# Designing a minibinder against a Deinococcus DinB-like protein

The target is a DinB-like domain-containing protein from Deinococcus.

Target sequence: MPEELAHYRSRGARALVLLHEQQLRQCVEAVKQAKAQGISLPITAEEHYQSLDVLLHHILRSARIYLLRICQNLKLPTPEIGPVPDIGNLPTQTDQYLDDLLARWRLPLAAVTDAQMEPDPELYFAGMPYWVDAMLEHAVMHPVRHEFQLRELMRQG

Starting binder sequence: MSRFGRFVSKFSYFFKDQLFFILEKLFLKRDGDSDDSSDYTEEPIEAFIEYVMKLVEKLKKLMKE

In silico complex, binder last:
Amino acid sequence: MPEELAHYRSRGARALVLLHEQQLRQCVEAVKQAKAQGISLPITAEEHYQSLDVLLHHILRSARIYLLRICQNLKLPTPEIGPVPDIGNLPTQTDQYLDDLLARWRLPLAAVTDAQMEPDPELYFAGMPYWVDAMLEHAVMHPVRHEFQLRELMRQG
Amino acid sequence: MSRFGRFVSKFSYFFKDQLFFILEKLFLKRDGDSDDSSDYTEEPIEAFIEYVMKLVEKLKKLMKE
């Protein structure tokens, strides 16, 4: 157990932060494996599918935005997380950025209580629940979805 | 209910409602930032469900730590 996580008030929040870290690291590794195999992304209308480095940038940017939004919604201090490196710098800067991002992910949610994790029918935005548990689950599932997509492409190839 | 509904019913109470929301969101394309589902077939959705079942087991283990 990382020391920063030992003091979490909610085991659910702690578990989701840990799971997010595991899944984001796995997803970044899937991008690296796809690059090594020469995988071509399908042609779609979505701009973040233009190349594996564009997709990687999107994945890292989304992870940063999920944490900032969770902190904003909970009215917590916003962690200092630098912008994602430019796409051309990702081959050399991704690993350090990922370590810094995930270290920041561990910090702001320690005081979240089990009561705050409960569903709140008053907390919906655009048809989506945005209480802290729902946002954490959404943050976890984003890299899971992209990793699944990449694993399916690699299995076919 | 579909195979998806039965899948959701197997989970712990903390994860059940949130997992259902997440899976519904991924396949309903409610936000402009979501993946374009035109590249998916019915086969990928069943394989994705299996993948998510493994994720739920990881979460259960982390809850017990």

All structures and changes in binding described here are computed predictions, and none is confirmed by measurement.

## Round 1: L55→G

True or false: L55→G is predicted to cost the binder some of its binding to the target.

Result: True, predicted binding drops. Neither version has a reliable position on the target, so contacts cannot explain the loss. Binder L55 sits in helix 3, where glycine removes a hydrophobic side chain and may loosen the helix. The starting design remains the template, the best design so far and the basis for the next mutation.

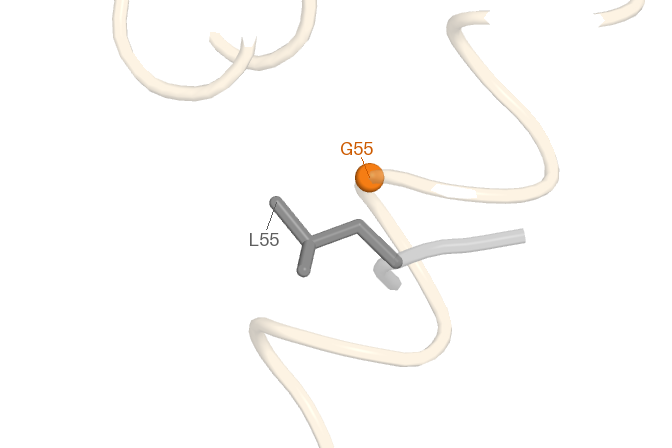
L55→G, with the old binder laid onto the new pose, the old side chain gray and the new one orange; target residues, blue in close-ups, are too distant to draw. Dashes in these pictures mark polar contacts in a single prediction; the discussion ignores those that don't recur across predictions.

## Round 2: D33→A and E65→P

Would the variant with D33→A and E65→P be a stronger or a weaker candidate for binding the target?

Result: Neither; it is predicted to be about equivalent. Both mutations remove a negative charge from a binder loop. A33 finds no lasting partner, and P65, at the end of the chain, only grazes target E3 and R11. Neither mutation is kept.

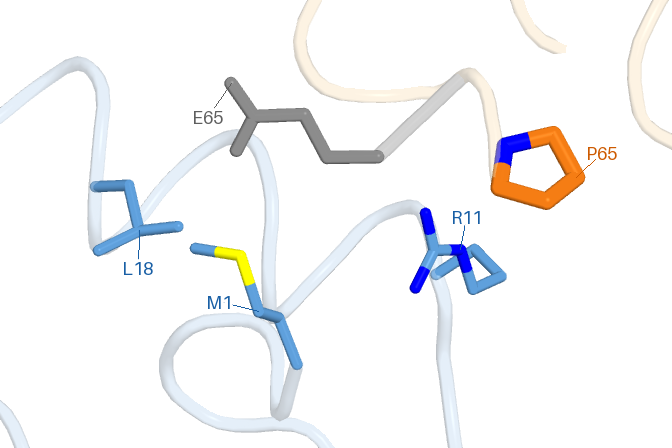
E65→P, shown with target M1, R11 and L18.

## Round 3: A47→R and Y51→K

Does the variant with A47→R and Y51→K hold onto the target as well as the template does?

Result: Yes, and it is predicted to hold on even better. The template has no dependable pose, but the variant settles helix 3 against the target. Binder R47 forms a salt bridge with target E152 and rests against F148 and R155, despite sharing the latter's positive charge. Binder K51 pairs with target E147 and lies against V144 and F148.

Long, basic side chains probably suit this target helix because their stems cover hydrophobic surface while their tips reach acidic groups. The mutations arrive together, so neither takes the credit alone. Both enter the template.

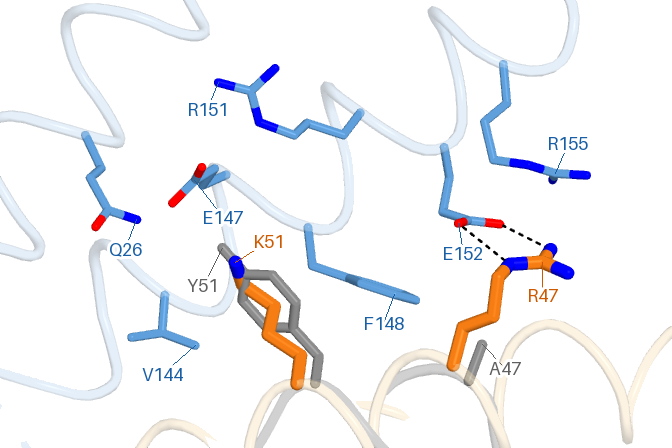
A47→R and Y51→K, shown with target V144, E147, F148, E152 and R155.

## Round 4: R3→H and F14→Y

Compare the variant carrying R3→H and F14→Y with the template: which is predicted to bind more tightly?

Result: Neither; they look about equivalent. Both positions are in binder loops. H3 replaces the salt bridge to target D114 with a hydrogen bond. Binder Y14 keeps the phenylalanine's contact with target H138 and also reaches P129. Each position keeps its partner, which may be why little changes. The template stands.

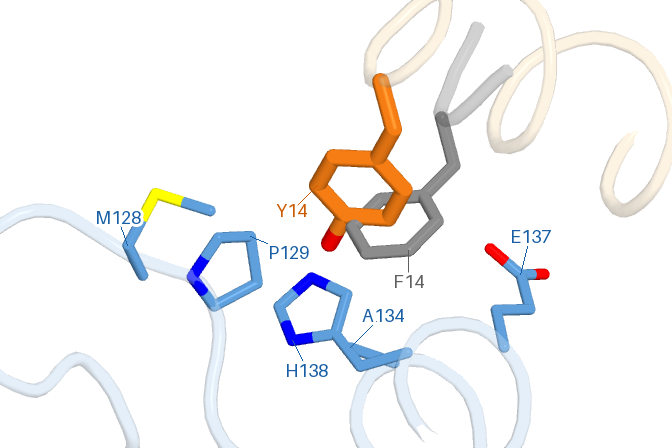
F14→Y, shown with target P129, E137 and H138.

## Round 5: F48→R

True or false: F48→R is expected to cost the binder some of its binding.

Result: True, and the predicted loss is large. Binder F48, in helix 3, lies against target F148, whereas the arginine variant has no reliable placement at all. Although basic residues are accepted nearby, this spot seems to need a large hydrophobic group. The template keeps F48.

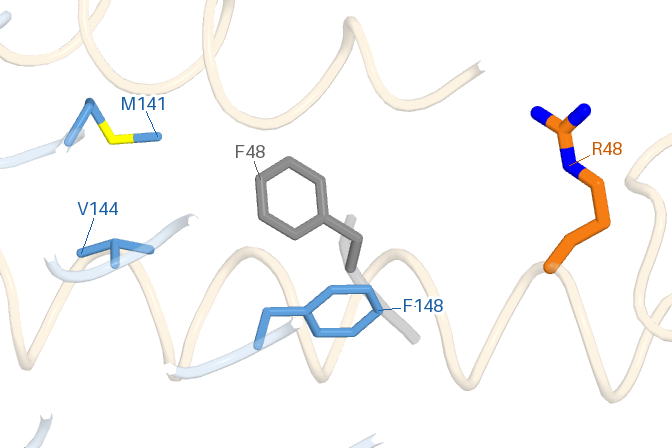
F48→R, with the variant laid onto the earlier design's pose beside target M141, V144 and F148.

## Round 6: F14→R

Would the F14→R variant be a stronger or a weaker candidate for binding?

Result: Stronger, the prediction suggests. The binder's loop residue F14 touches target H138, while its replacement forms salt bridges with target D133 and E137. Positive charge appears to suit this acidic patch better than an aromatic ring does.

The binder also shifts. Its F15 gains a backbone hydrogen bond to target E137 and settles against E137 and V140. In exchange, binder R3 and K10 lose their salt bridges to target D114 and D133, respectively, and binder F7 leaves target L16. F14→R joins the template.

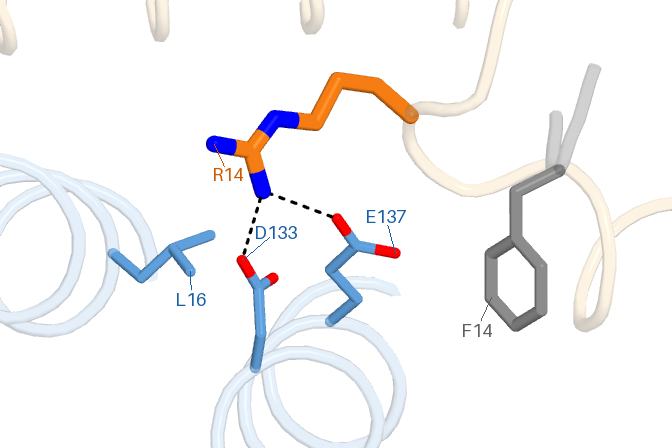
F14→R, with the old binder laid onto the new pose beside target L16, D133 and E137.

## Round 7: I22→V and Y40→F

With I22→V and Y40→F, does the binder still hold onto the target as well as before?

Result: No, it is predicted to hold on less well. Binder I22, in helix 2, rests on target M141 and R145, but the shorter valine only brushes R145. In a binder loop, Y40 has no lasting partner, while F40 meets target P42, Y49, Q149 and L153. Elsewhere, binder P44 gains target F148 and binder D17 loses target P129.

The losses along helix 2 may outweigh the new loop contacts, though the two mutations cannot be separated here. Neither is kept.

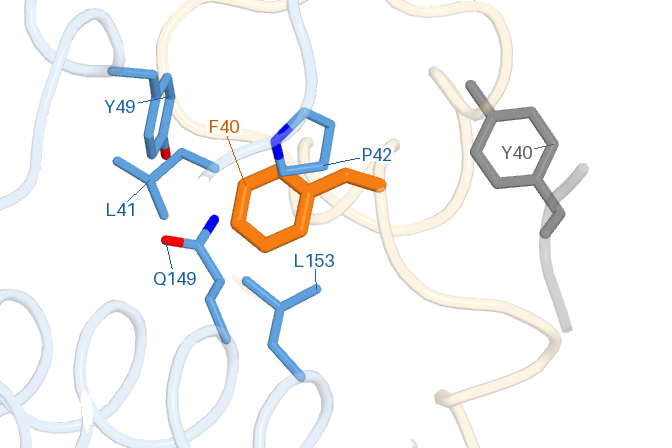
Y40→F, with the old binder laid onto the new pose beside target P42, Y49, Q149 and L153.

## Round 8: F4→D and I22→V

Compare the variant carrying F4→D and I22→V with the template: which binds more tightly in the prediction?

Result: The template does, by a wide margin. Binder V22 keeps target M141 but loses R145, and binder loop position 4 stays free of the target with either residue. The pose moves, costing binder F15 its hydrogen bond to target E137 and its contacts with V140 and M141. Valine again accompanies a loss, which suggests it is too short, but an indirect effect of F4→D remains possible. Both mutations are dropped.

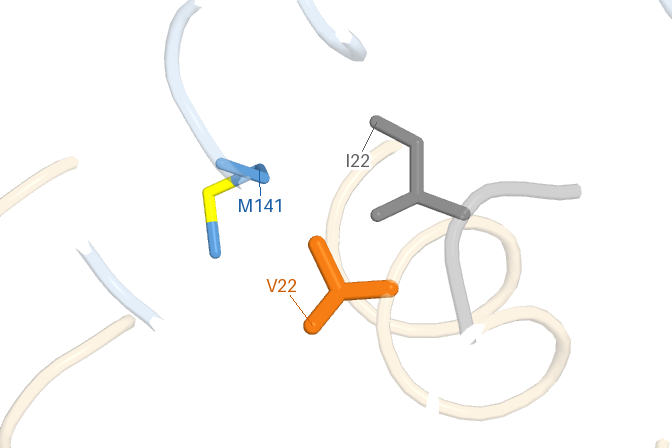
I22→V, with the old binder laid onto the new pose beside target M141.

## Round 9: F15→L

True or false: F15→L would cost the binder some of its predicted binding.

Result: True, binding is modelled as weaker. The binder's loop residue F15 lies against target E137, V140 and M141 and makes a backbone hydrogen bond to E137. Leucine maintains none of this. As the binder shifts, its F7 picks up target G12 and L16, but its I22 leaves target M141. Hydrophobicity alone seems insufficient at position 15, and the flat ring probably matters. F15 stays.

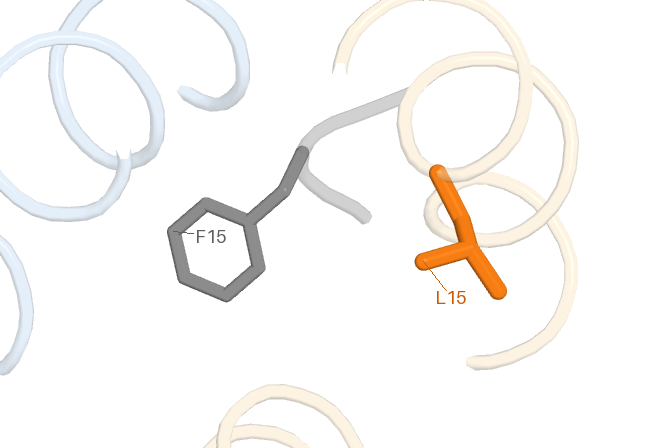
F15→L, with the old binder laid onto the new pose and no target residue near enough to draw.

## Round 10: F15→G and E65→F

Would F15→G together with E65→F make a stronger or a weaker candidate for binding?

Result: Much weaker, according to the prediction. Binder G15 loses all the contacts of F15. The pose changes, and binder D17, Q18 and I22 come away from target P129, H138 and R145, respectively. At the binder's tail, F65 touches target P2, and its backbone hydrogen bond moves from target R14 to R11. Given round 9, the missing ring is the likelier cause, although E65→F may contribute. The template is unchanged.

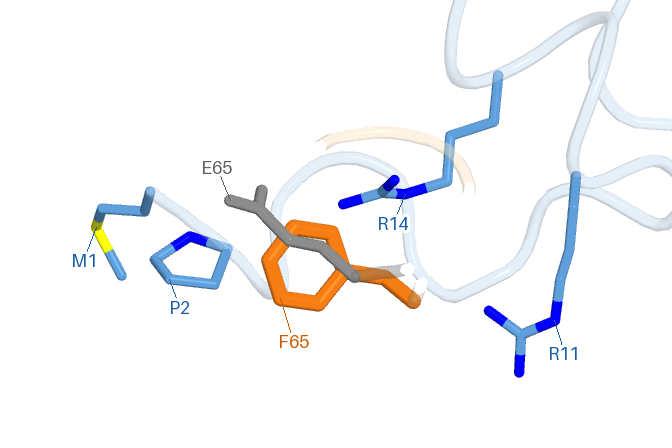
E65→F, shown with target M1, P2, R11 and R14.

## Round 11: R3→H and Q18→A

Does the variant with R3→H and Q18→A still hold onto the target as well as before?

Result: Yes, about as well in the prediction. Binder position 3 now has no lasting contact with either side chain. In binder helix 2, A18 gives up the glutamine's hydrogen bond to target H138 but still touches that residue and adds M141. Binder F15 also gains target L16. The hydrogen bond appears dispensable here, perhaps because the added packing offsets it. Neither mutation is adopted.

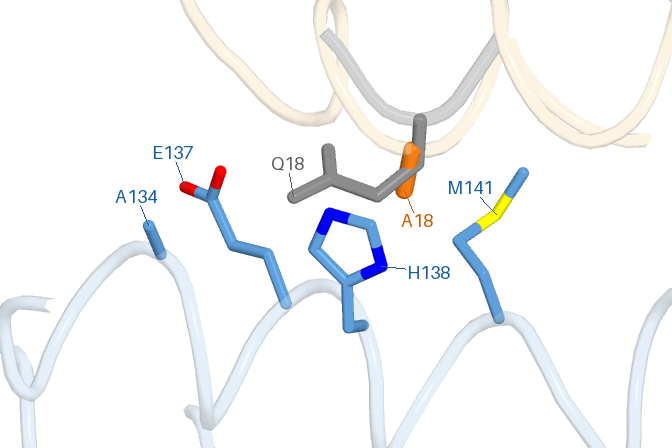
Q18→A, shown with target A134, E137, H138 and M141.

## Round 12: E65→Q

Compare the E65→Q variant with the template: which is expected to bind more tightly?

Result: Neither; they look much the same. The backbone hydrogen bond from the binder's last residue switches from target R14 to R11. Binder K64 loses its own bond to target R11, while binder L62 gains one to target R14. Farther away, binder K25 adds a salt bridge with target E46. The tail seems to swap partners easily, plausibly because its bonds use the backbone. E65 stays.

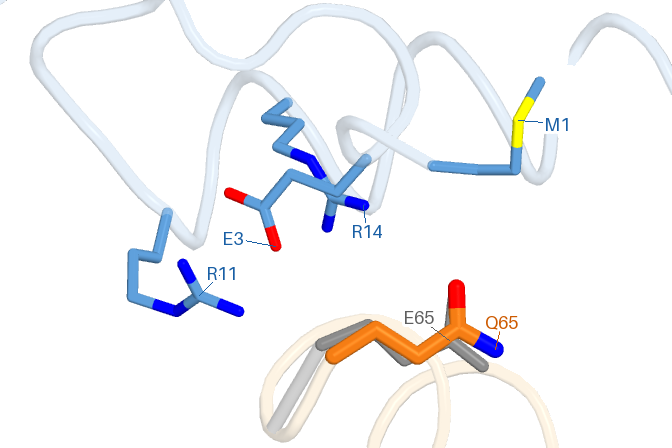
E65→Q, shown with target M1, E3, R11 and R14.

## Round 13: F48→G

True or false: F48→G is predicted to take away some binding.

Result: True, predicted binding falls. Where the ring of binder F48 leans on target F148, glycine hardly reaches it. Binder L28 replaces L26 against target Q149, and binder D17 loses target P129. The penalty is milder than with arginine, suggesting that this hydrophobic site tolerates a gap better than a charge. The template retains F48.

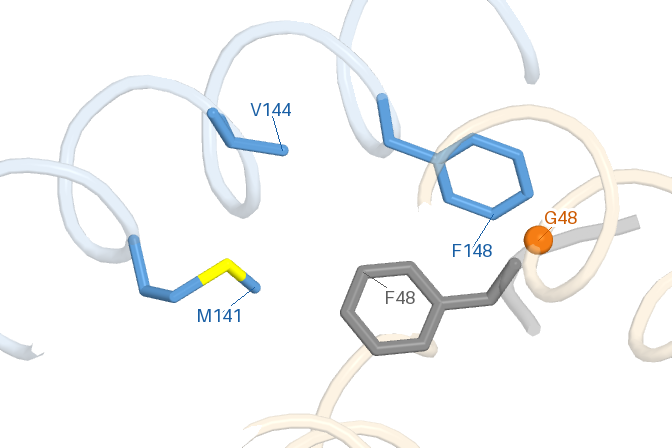
F48→G, shown with target M141, V144 and F148.

## Round 14: I22→M and K58→Q

Would the variant with I22→M and K58→Q be a stronger or a weaker candidate for binding?

Result: Neither; computed binding is about equal. Binder M22 reaches both target M141 and R145, as isoleucine does, consistent with a need for more length than valine offers. In binder helix 3, Q58 preserves the lysine's contact with target L19 and adds a hydrogen bond to target Q22. That bond and some extra packing elsewhere bring no clear gain, and the template stands.

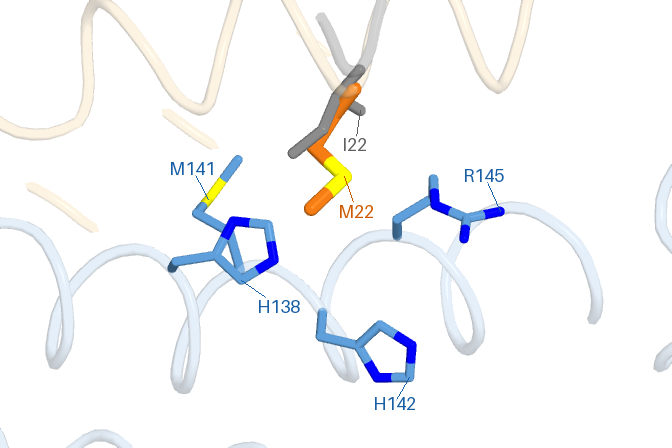
I22→M, shown with target H138, M141, H142 and R145.

## Round 15: R14→Y

With its own R14→Y mutation, does the binder still hold onto the target as well as before?

Result: No, its predicted hold is weaker. The salt bridges from binder R14 to target D133 and E137 disappear, and tyrosine only skims E137. Binder L26 also leaves target R145, and binder F27 leaves target F148. Together with rounds 4 and 6, this points to charge as arginine's advantage over both aromatic residues. The arginine stays.

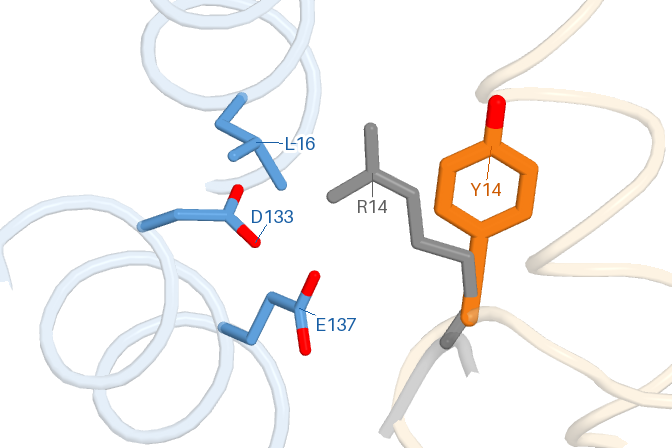
Binder R14→Y, shown with target L16, D133 and E137.

## Round 16: L19→N

Compare the binder's L19→N variant with the template: which is modelled as binding more tightly?

Result: The template, by far. Binder L19, in helix 2, only grazes target M141, and asparagine has no lasting contact, so the direct change hardly explains such a loss. The pose moves, however, parting binder R14 from target D133 and binder F15 from target E137. The leucine may support the binder's own fold in a way that polar asparagine, a poor helix former, cannot. The mutation is dropped.

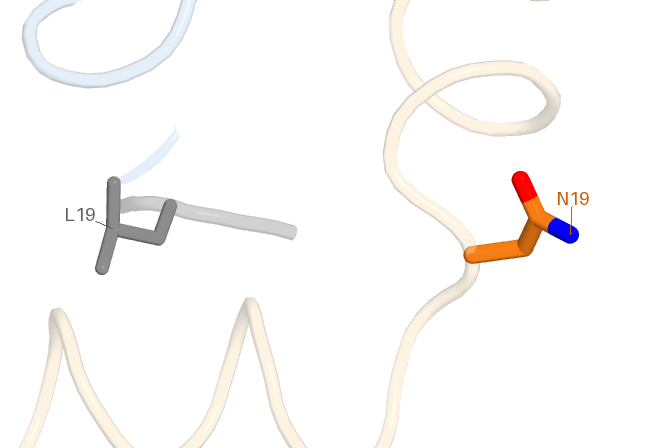
Binder L19→N, with the old binder laid onto the new pose and no target residue near enough to draw.

## Round 17: F15→W

True or false: F15→W would cost the binder some of its computed binding.

Result: True, a great deal of it. Binder W15 still touches target E137 but lacks the backbone hydrogen bond and the contacts with target V140 and M141. In the shifted pose, binder R14 loses its salt bridge to target E137, and binder Q18 no longer rests on target H138. Tryptophan is probably too bulky, and with leucine and glycine also disfavored, the site appears to select for phenylalanine's shape. F15 is retained.

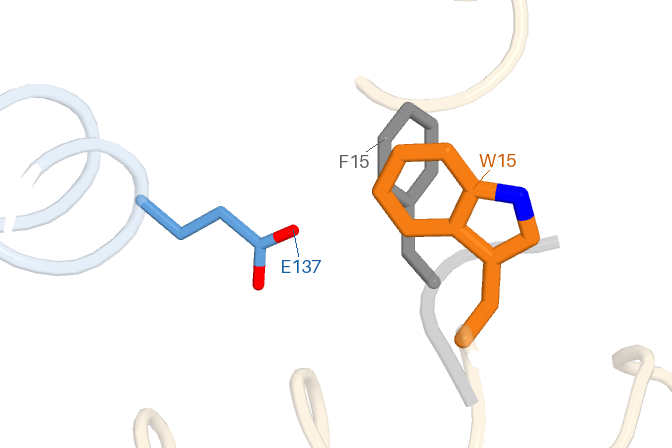
F15→W, with the old binder laid onto the new pose beside target E137.

## Round 18: R47→L and M63→L

Would R47→L together with M63→L make a stronger or a weaker candidate for binding?

Result: Far weaker, the prediction suggests. Both positions lie in binder helix 3. L47 keeps target F148 but loses the salt bridge to E152 and the contact with R155. Binder L63 keeps target A15 and the backbone hydrogen bond to R11 but loses G12. The binder shifts, and its R14 separates from target E137. Removing the charge at position 47 is a plausible cause, though neither mutation is tested alone. Neither is kept.

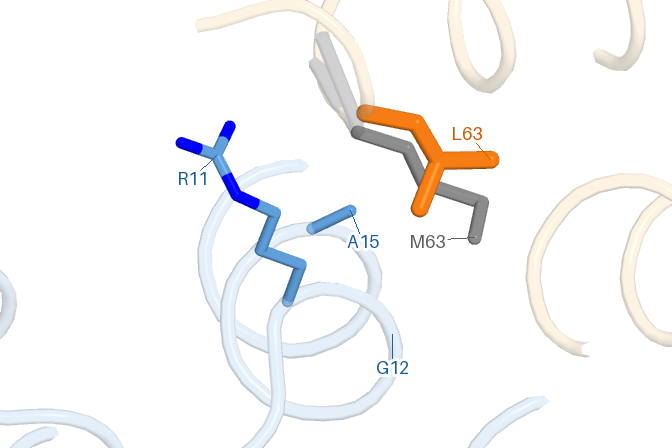
M63→L, shown with target R11, G12 and A15.

## Round 19: D17→E and Q18→A

Does the variant with D17→E and Q18→A still hold onto the target as well as before?

Result: No, it is expected to hold on less well. In binder helix 2, E17 loses the aspartate's contact with target P129, and A18 touches target M141 instead of H138. Binder R14 and F15 both lose their bonds to target E137, and F15 leaves target V140. Since Q18→A is tolerated in round 11, the longer side chain at position 17, or the combination, is the likelier problem. The template is unchanged.

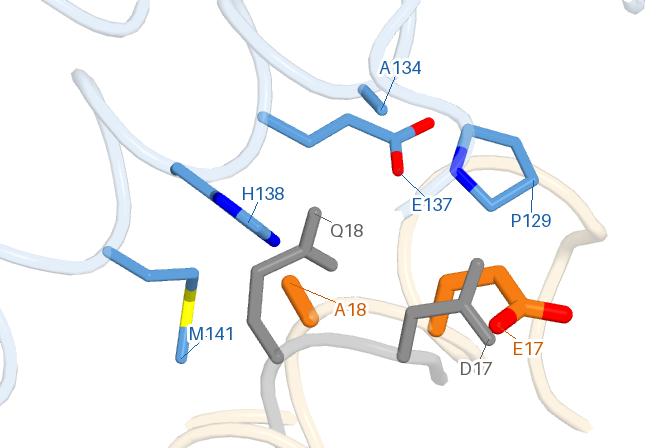
D17→E and Q18→A, shown with target P129, E137, H138 and M141.

## The final design

The best design is the template from round 6, carrying F14→R, A47→R and Y51→K. It is predicted to bind far better than the starting design, with moderate confidence in the modelled interface.

Final binder sequence: MSRFGRFVSKFSYRFKDQLFFILEKLFLKRDGDSDDSSDYTEEPIERFIEKVMKLVEKLKKLMKE

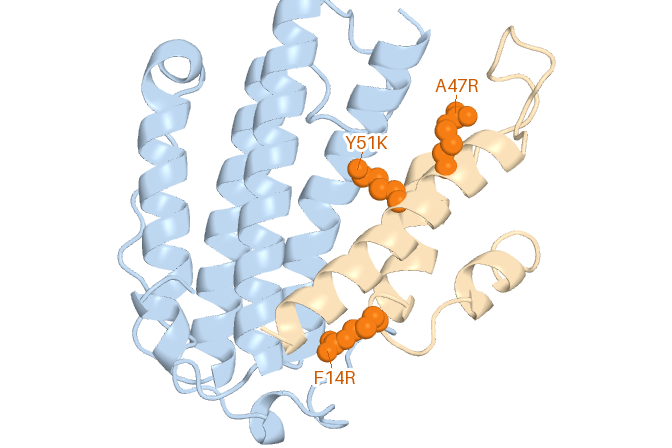
The whole final complex, with the target pale blue, the binder pale orange and the side chains that differ from the start as orange spheres.

## What this target wants from a binder

The predictions favor long, basic side chains facing two acidic patches. Binder R14 pairs with target D133 and E137, while binder R47 and K51, introduced together, pair with target E152 and E147.

Between these patches, the predictions favor well-fitted hydrophobic groups on the binder: phenylalanine at 15 against target V140 and M141, phenylalanine at 48 against target F148, and isoleucine or methionine at 22 against target M141 and R145. Binder L55, L59 and L62 extend the modelled interface around target L19, and the binder's own L19 appears to matter despite little direct contact.

Binder positions 3, 18, 58 and 65 accept some substitutions with little predicted effect. The changes to avoid are removing the positive charge at 14 or probably 47, resizing the side chain at 15, placing arginine or glycine at 48, and putting poor helix formers at 19 or 55. Valine at 22 also looks unfavorable, though it is only seen alongside other mutations.